The target is an Hpt domain-containing protein from a Calditrichota bacterium.

Target sequence: MGEVLNREELMARVDNDLELLGELIELYREDAPELLEQVRKAIEEHHGPNLKHYAHTLKGAVGNFCAQRAYELAYKLEKAGAENDFSTAAQDYQALVEELQRVEQALDGLASECAAGSSV

Starting nanobody, numbered sequentially along the chain: QVQLVESGGGLVQPGGSLRLSCAASGFIFGLVEMGWYRQAPGKQRELVARFLPYLSPNYADSVKGRFTISGDNAKNTVYLQMNSLKPEDTAVYYCNADVILSLRTGEVVDYWGQGTQVTVSS

Backbone model:
Amino acid sequence: MGEVLNREELMARVDNDLELLGELIELYREDAPELLEQVRKAIEEHHGPNLKHYAHTLKGAVGNFCAQRAYELAYKLEKAGAENDFSTAAQDYQALVEELQRVEQALDGLASECAAGSSV
Amino acid sequence: QVQLVESGGGLVQPGGSLRLSCAASGFIFGLVEMGWYRQAPGKQRELVARFLPYLSPNYADSVKGRFTISGDNAKNTVYLQMNSLKPEDTAVYYCNADVILSLRTGEVVDYWGQGTQVTVSS
């Protein structure tokens, strides 16, 4: 079992700034569902430029949380879009959806910590 | 404002090594995907290596096993260690920072340095 995200690396990435981490989590939760839907639509339409565009953005968003597997899957979809090669895109998309569900669960725990840290 | 300044390029013999550096400012270093691209004369700019710090990097197939991208958050600096250099690695190497402006629209801005020349001559 690999980590969904690496907490120690994530805290180093944000320089232990819980306020920043909380802001990143809020932005992700507001926009990630639409990004994922746009990736799905681009695959359905075989739209290389849109797949590249939205997968790239989603890659960056999950990368902010050190979510290694989600990051790799989004990168794979970004490349598929750039190369106009949809041969594995549906499978990669489904794997990404499943991994993002795990990321969301991990972010729930972190969001609680950010709220507790800012209550002082 | 974002600033990227490359250094470390030069002339080297085949099989040699170089270490490129990219000093970055104007963003939170660990939250921006950084990378190295290269452009040989008459060719399109191509990816060499990309990473977010603490995640596994992505490499072009042509450099995998020979090049290593890394970062030093304390110095806001990204490095490219280039080993076993070949004449086909000759190019201008560019540092890139990919800043996401809006998750809602997916809008991103890429920032580039001025480039540093790497020449591998037999």
């Amino acid at each position: 079992m690999g980590e969904v995200l690496n907490r120690e690396e994530l805290m180093a990435r944000v320089d232990n700034d819980l306020e920043l981490l909380g802001e990143l989590i809020e932005l992700y939760r507001e926009d990630a569902p639409e990004l994922l839907e746009q990736v799905r639509k681009a695959i359905e339409e075989h739209h290389g430029p849109n797949l590249k565009h939205y997968a790239h953005t989603l890659k960056g968003a999950v990368g902010n949380f050190c979510a290694q597997r989600a990051y790799e899957l989004a990168y794979k979809l970004e490349k598929a879009g750039a190369e106009n090669d949809f041969s594995t895109a549906a499978q990669d998309y489904q794997a990404l959806v499943e991994e993002l569900q795990r990321v969301e669960q991990a972010l729930d725990g972190l969001a609680s910590e950010c709220a507790a840290g800012s209550s002082v | 404002q974002v600033q990227l300044v490359e250094s470390g390029g030069g002339l080297v013999q085949p099989g040699g090594s170089l270490r490129l550096s990219c000093a970055a400012s104007g963003f939170i270093f660990g939250l921006v995907e950084m990378g190295w691209y290269r452009q040989a004369p008459g060719k399109q700019r191509e990816l060499v290596a990309r990473f977010l710090p603490y995640l596994s990097p992505n490499y072009a197939d042509s450099v995998k096993g020979r090049f290593t991208i890394s970062g030093d958050n304390a110095k806001n600096t990204v490095y490219l260690q280039m080993n076993s250099l070949k004449p086909e690695d000759t190019a201008v190497y560019y540092c890139n920072a990919d800043v996401i402006l809006s998750l809602r629209t997916g809008e991103v801005v890429d920032y580039w340095g001025q480039g540093t020349q790497v020449t591998v001559s037999s």

All structures and outcomes here are computational predictions, with no experimental confirmation.

The first candidate, R104Y/G106D, is expected to be a much weaker binder than the starting nanobody. Both CDR3 residues originally make backbone hydrogen bonds, R104 to target D31 and G106 to target H53 and T57. The mutant cannot be placed reliably, so crowding where glycine gains a side chain is only a possible cause.

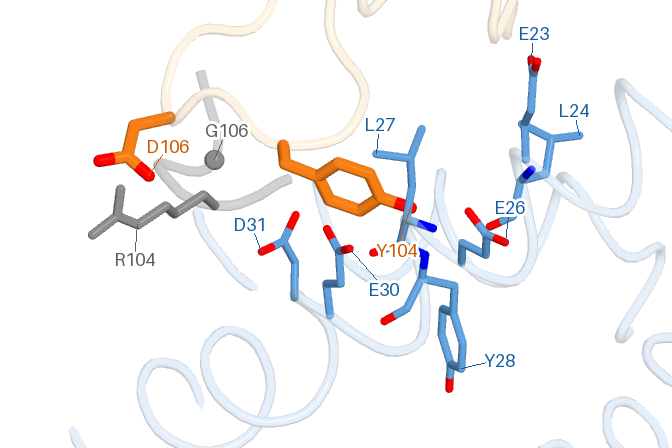
R104Y/G106D overlaid on the parent pose near target L27, E30 and D31, with old side chains gray, new ones orange and target residues blue. In every panel, a dashed line is a polar contact in that particular model; the description keeps to bonds found in a majority of the models.

Y54D/I100T is predicted to be strongly deleterious. In the parent sequence, Y54 rests against target E9, and I100 against target T57 and G60. No dependable complex emerges, but aspartate may repel E9, and threonine offers less nonpolar surface to the helix.

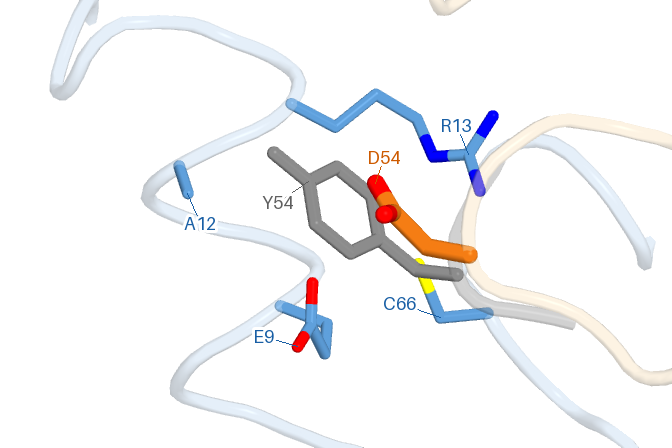
Y54D beside target E9, A12, R13 and C66.

E33K/Y54E gives a large predicted loss. Binder E33 forms a salt bridge with target K59 and a hydrogen bond with target Y71. The new arrangement is uncertain, though both mutations could bring like charges together: lysine near target K59 and glutamate near target E9.

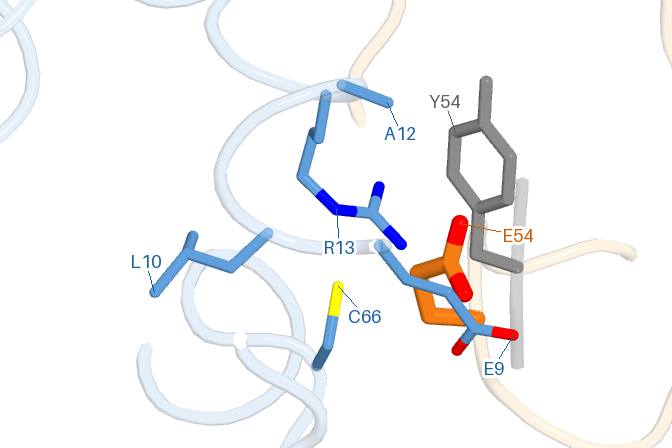
Y54E overlaid on the parent pose near target E9, R13 and C66.

G30D/P53E is predicted to destabilize the complex. Acids near target R13 sound attractive, but binder G30 and P53 hydrogen-bond to it through their backbones. Replacing glycine and proline may reshape those loops, although the model is too uncertain to show it.

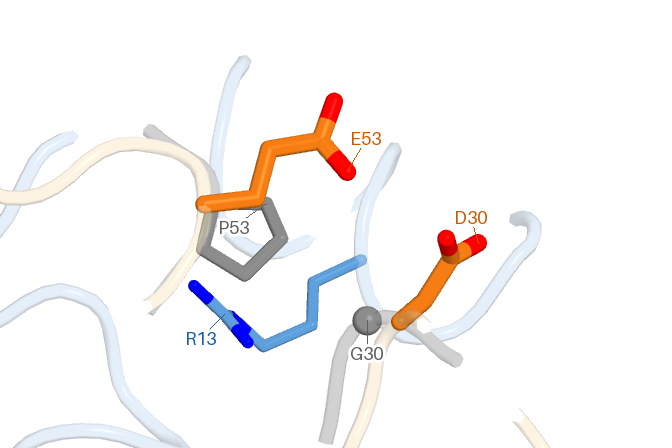
G30D and P53E around target R13.

P53S/L55A is predicted to be severely damaging. Binder P53 has the backbone bond to target R13, while L55 lies against target G63, C66, Q68 and Y71. A looser CDR2 or reduced packing might matter in this parent, but there is no trustworthy mutant structure to check.

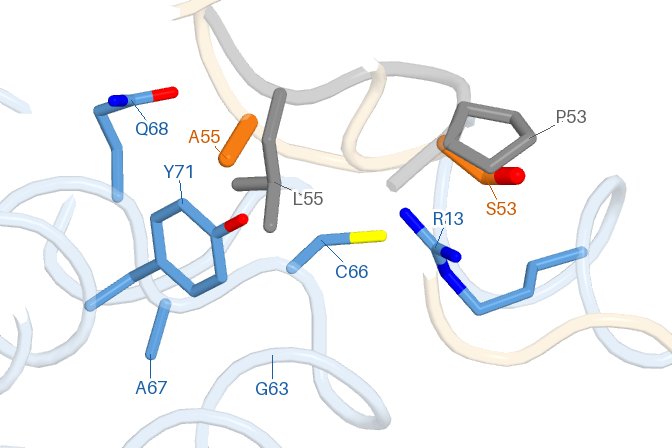
P53S/L55A overlaid on the parent pose near target R13, C66, Q68 and Y71.

With S56R/D98V, the nanobody is expected to be a far weaker binder. The S56 backbone bonds to target Q68, and D98 bonds to target H56. Valine has no hydrogen-bonding side chain and arginine adds bulk, so either could contribute; the mutant's placement is unresolved.

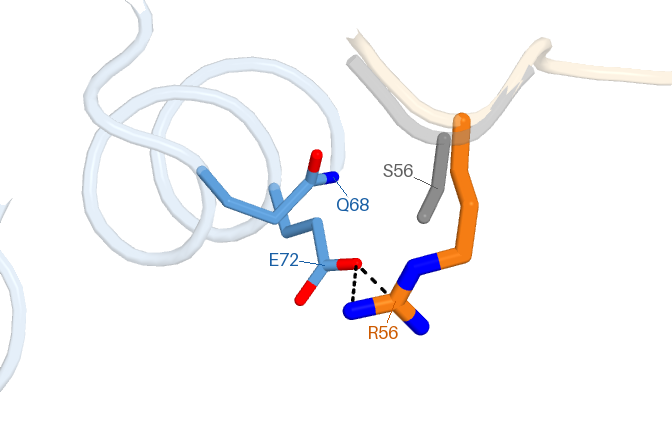
S56R near target Q68 and E72.

S56T/L103R is a predicted loss. Threonine adds a branch beside the backbone bond to target Q68, and arginine replaces a leucine touching target D31, L35 and A61. That partly nonpolar patch may suit a charge poorly, though the new contacts cannot be read reliably.

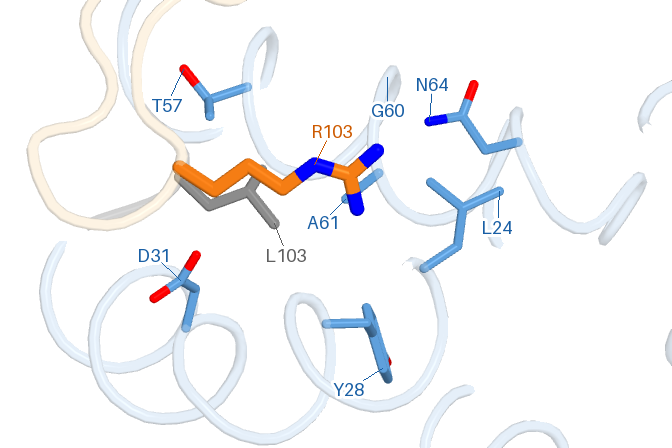
L103R among target Y28, D31, T57 and A61.

L31I/V108T is predicted to stabilize the complex greatly and becomes the parent sequence. Binder L31 leans on target R13 and N64, whereas I31 only grazes N64. Position 108 stays at the fringe of target H56 and T57, and binder Y54 gains a hydrogen bond to target E9. The mutated residues' own contacts do not explain the gain, which may come from the loops settling differently.

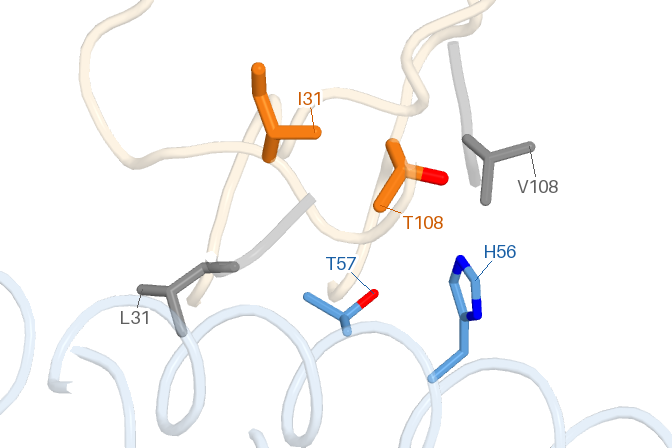
L31I/V108T with target H56 and T57, the old binder overlaid on the new pose.

On this new parent, D98S/G106Q is predicted to be highly deleterious. Serine may be too short to keep the bond from binder D98 to target H56, and glutamine may crowd the backbone bonds to target H53 and T57. Neither idea can be confirmed from the uncertain model.

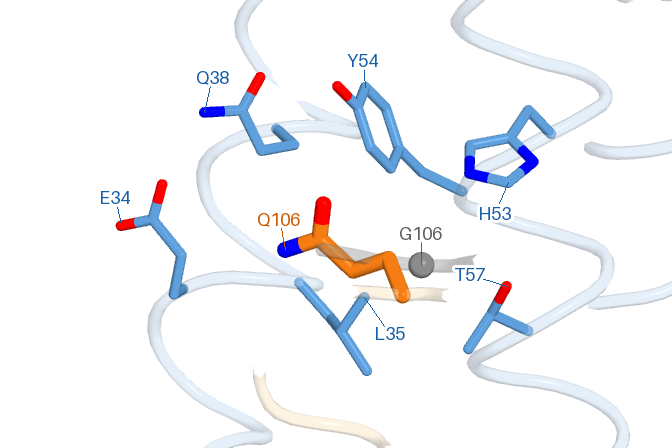
G106Q near target L35, H53, Y54 and T57.

E33Y/I100T brings a large predicted loss, with no reliable placement. Binder E33 sits near the like-charged target E78, but also contacts target H56 and pairs with K59. Tyrosine gives up that charge pairing, while threonine probably covers target T57, G60 and A61 less well than isoleucine.

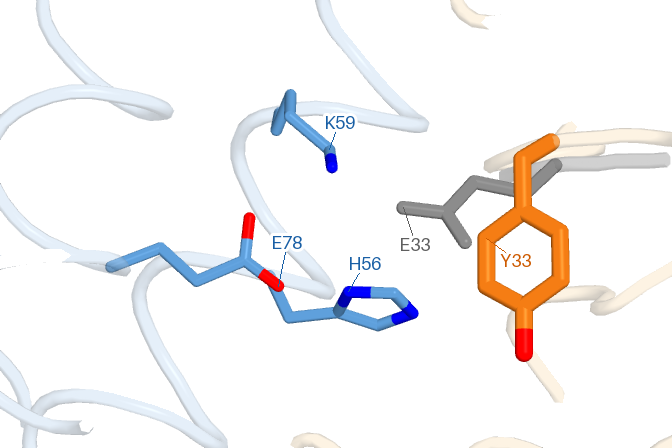
E33Y beside target H56, K59 and E78.

F29W/L103N is expected to be a much weaker binder. W29 reaches target L24 and F65 but lacks the backbone bond F29 makes to target N64. N103 keeps contact with target D31 and adds a hydrogen bond, while binder R104 stops packing there. The new contacts apparently fail to repay those lost.

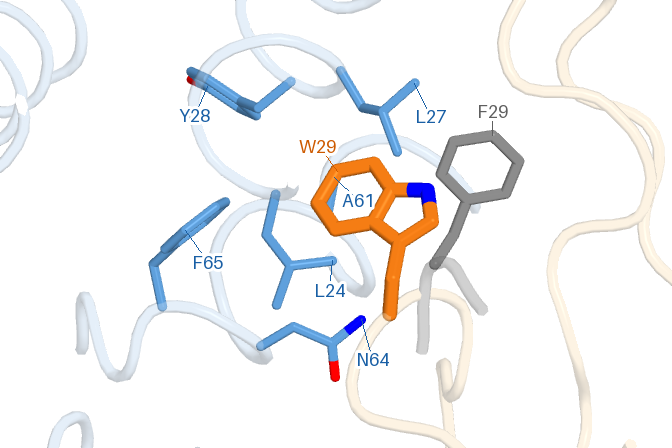
F29W among target L24, L27, N64 and F65.

F29L/L52T is predicted to be damaging. L29 keeps the bond to target N64 and touches target L27, and binder F27 gains target L20, E23 and L27. However, T52 trades packing against target Y75 for a glancing contact with Y71. Binder E33 also leaves target H56, and binder Y54 loses its bond to target E9, suggesting an unfavorable shift across the interface.

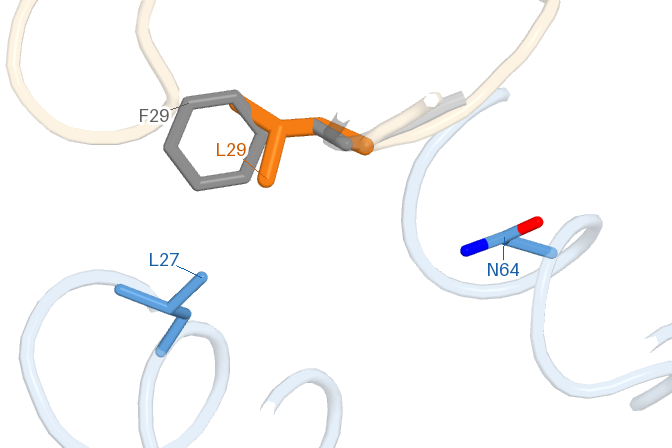
F29L beside target L27 and N64.

Y54F/T108D is predicted to destabilize the complex. F54 still lies against target C66, Q68 and Y71 but has no hydroxyl for target E9. D108 bonds to target H56, which gains packing from binder D98 and loses it from E33, and binder R104 forms a salt bridge with target D31. The missing hydroxyl is a plausible cause, but it is not tested alone.

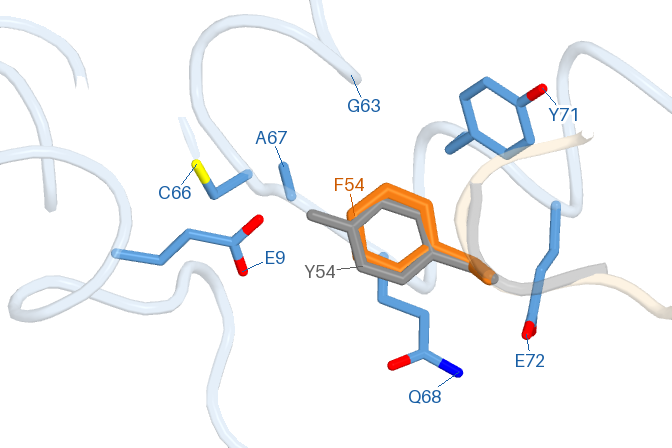
Y54F among target E9, C66, Q68 and Y71.

For V32H/G106F, the predicted loss is large. Binder V32 fits against target H56 and G60, and the G106 backbone bonds to target H53 and T57. Rings may be too bulky for such close approaches, though the mutant's geometry remains unsettled.

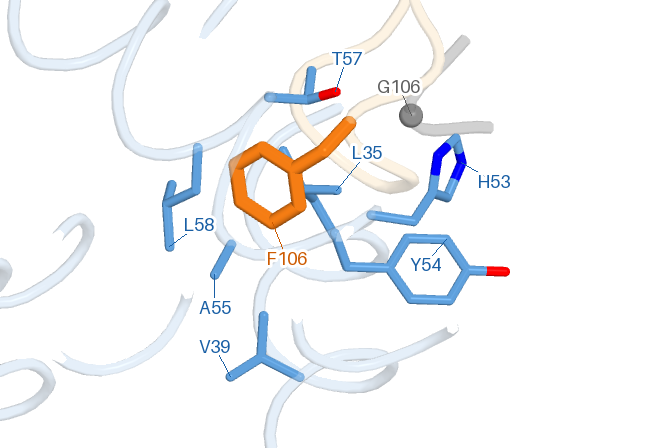
G106F overlaid on the parent pose near target L35, H53, Y54 and T57.

P53S/L55G is predicted to be beneficial and is carried forward. S53 keeps proline's contact with target Y71 and adds a backbone hydrogen bond to it, while G55 gives up leucine's contacts with target Y71 and Y75. Elsewhere, binder F29 meets target R13, G30 bonds to target N64, and R104 pairs with target D31. P53S also appears in the damaging P53S/L55A, so the difference probably lies in glycine's backbone freedom, the changed parent sequence, or both.

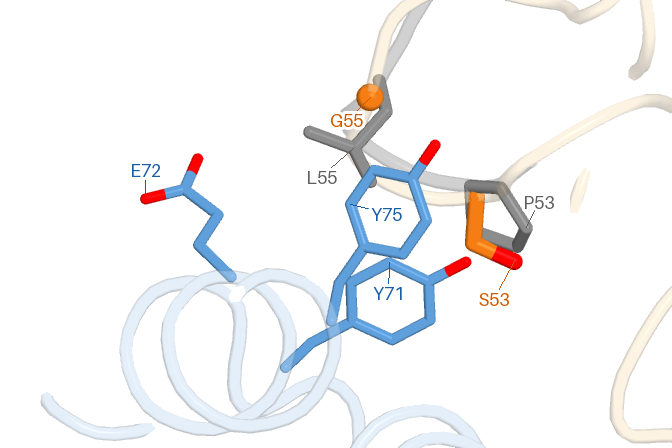
P53S/L55G beside target Y71, E72 and Y75.

F27M/T105G is expected to be a far weaker binder than the updated parent. Binder F27 only brushes target L20 and L24, and the T105 backbone bonds to target H53. Glycine might loosen that stretch of CDR3, but no dependable structure is available to show it.

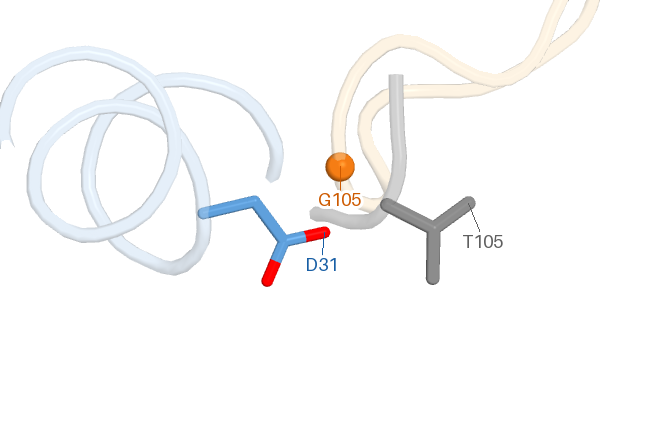
T105G overlaid on the parent pose, with target D31.

F27Y/T105V is predicted to be strongly deleterious. Neither new residue holds a consistent target contact, so the bond to target H53 disappears. Binder G30 also loses its bond to target N64, and E33 its packing against target H56. Valine resembles threonine in shape, hinting that the hydroxyl helps organize the loop, although both T105 candidates also change F27.

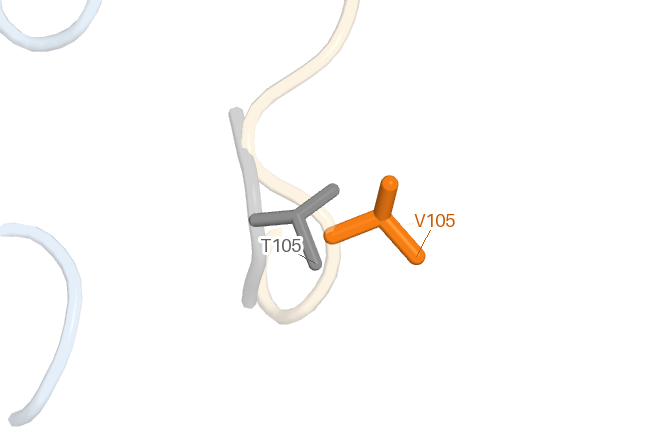
T105V, with no target residue close enough to be drawn.

The best design overall is L31I/P53S/L55G/V108T, expected to be a much stronger binder than the starting nanobody: QVQLVESGGGLVQPGGSLRLSCAASGFIFGIVEMGWYRQAPGKQRELVARFLSYGSPNYADSVKGRFTISGDNAKNTVYLQMNSLKPEDTAVYYCNADVILSLRTGETVDYWGQGTQVTVSS

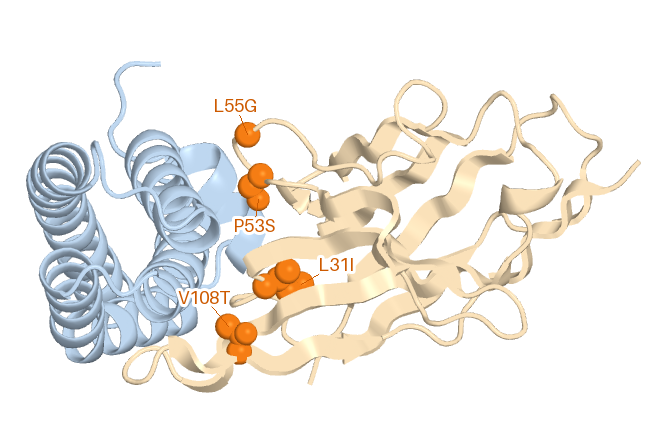
The final complex, with the target pale blue, the binder pale orange and side chains that differ from the start as orange spheres.

The predictions favor a nanobody that combines nonpolar packing with close backbone hydrogen bonds along the target's helices. In the confidently modelled final interface, CDR1 places aromatic F29 against target R13, V14, L24, N64 and F65, while the G30 and I31 backbones bond to target N64. Compact V32 covers target H56 and G60, and acidic E33 pairs with target K59.

In CDR2, the favored arrangement has L52 on target Y75, S53 on target Y71 and glycine at 55. Binder Y54 uses its ring against target C66, Q68 and Y71 and hydrogen-bonds to target E9.

In CDR3, D98 bonds to target H56, aliphatic I100 covers target T57 and A61, L103 meets target Y28, D31 and L35, and basic R104 pairs with target D31. The T105 and G106 backbones hold target H53 and T57.

Because the mutations come in pairs, rules for single positions remain inferences. With that caveat, the predictions argue against larger residues at binder 106, acids at 54, polar replacements at 100 or 103, and giving up E33, D98 or T105. They favor preserving the existing hydrogen bonds and close fit over adding contacts at their expense.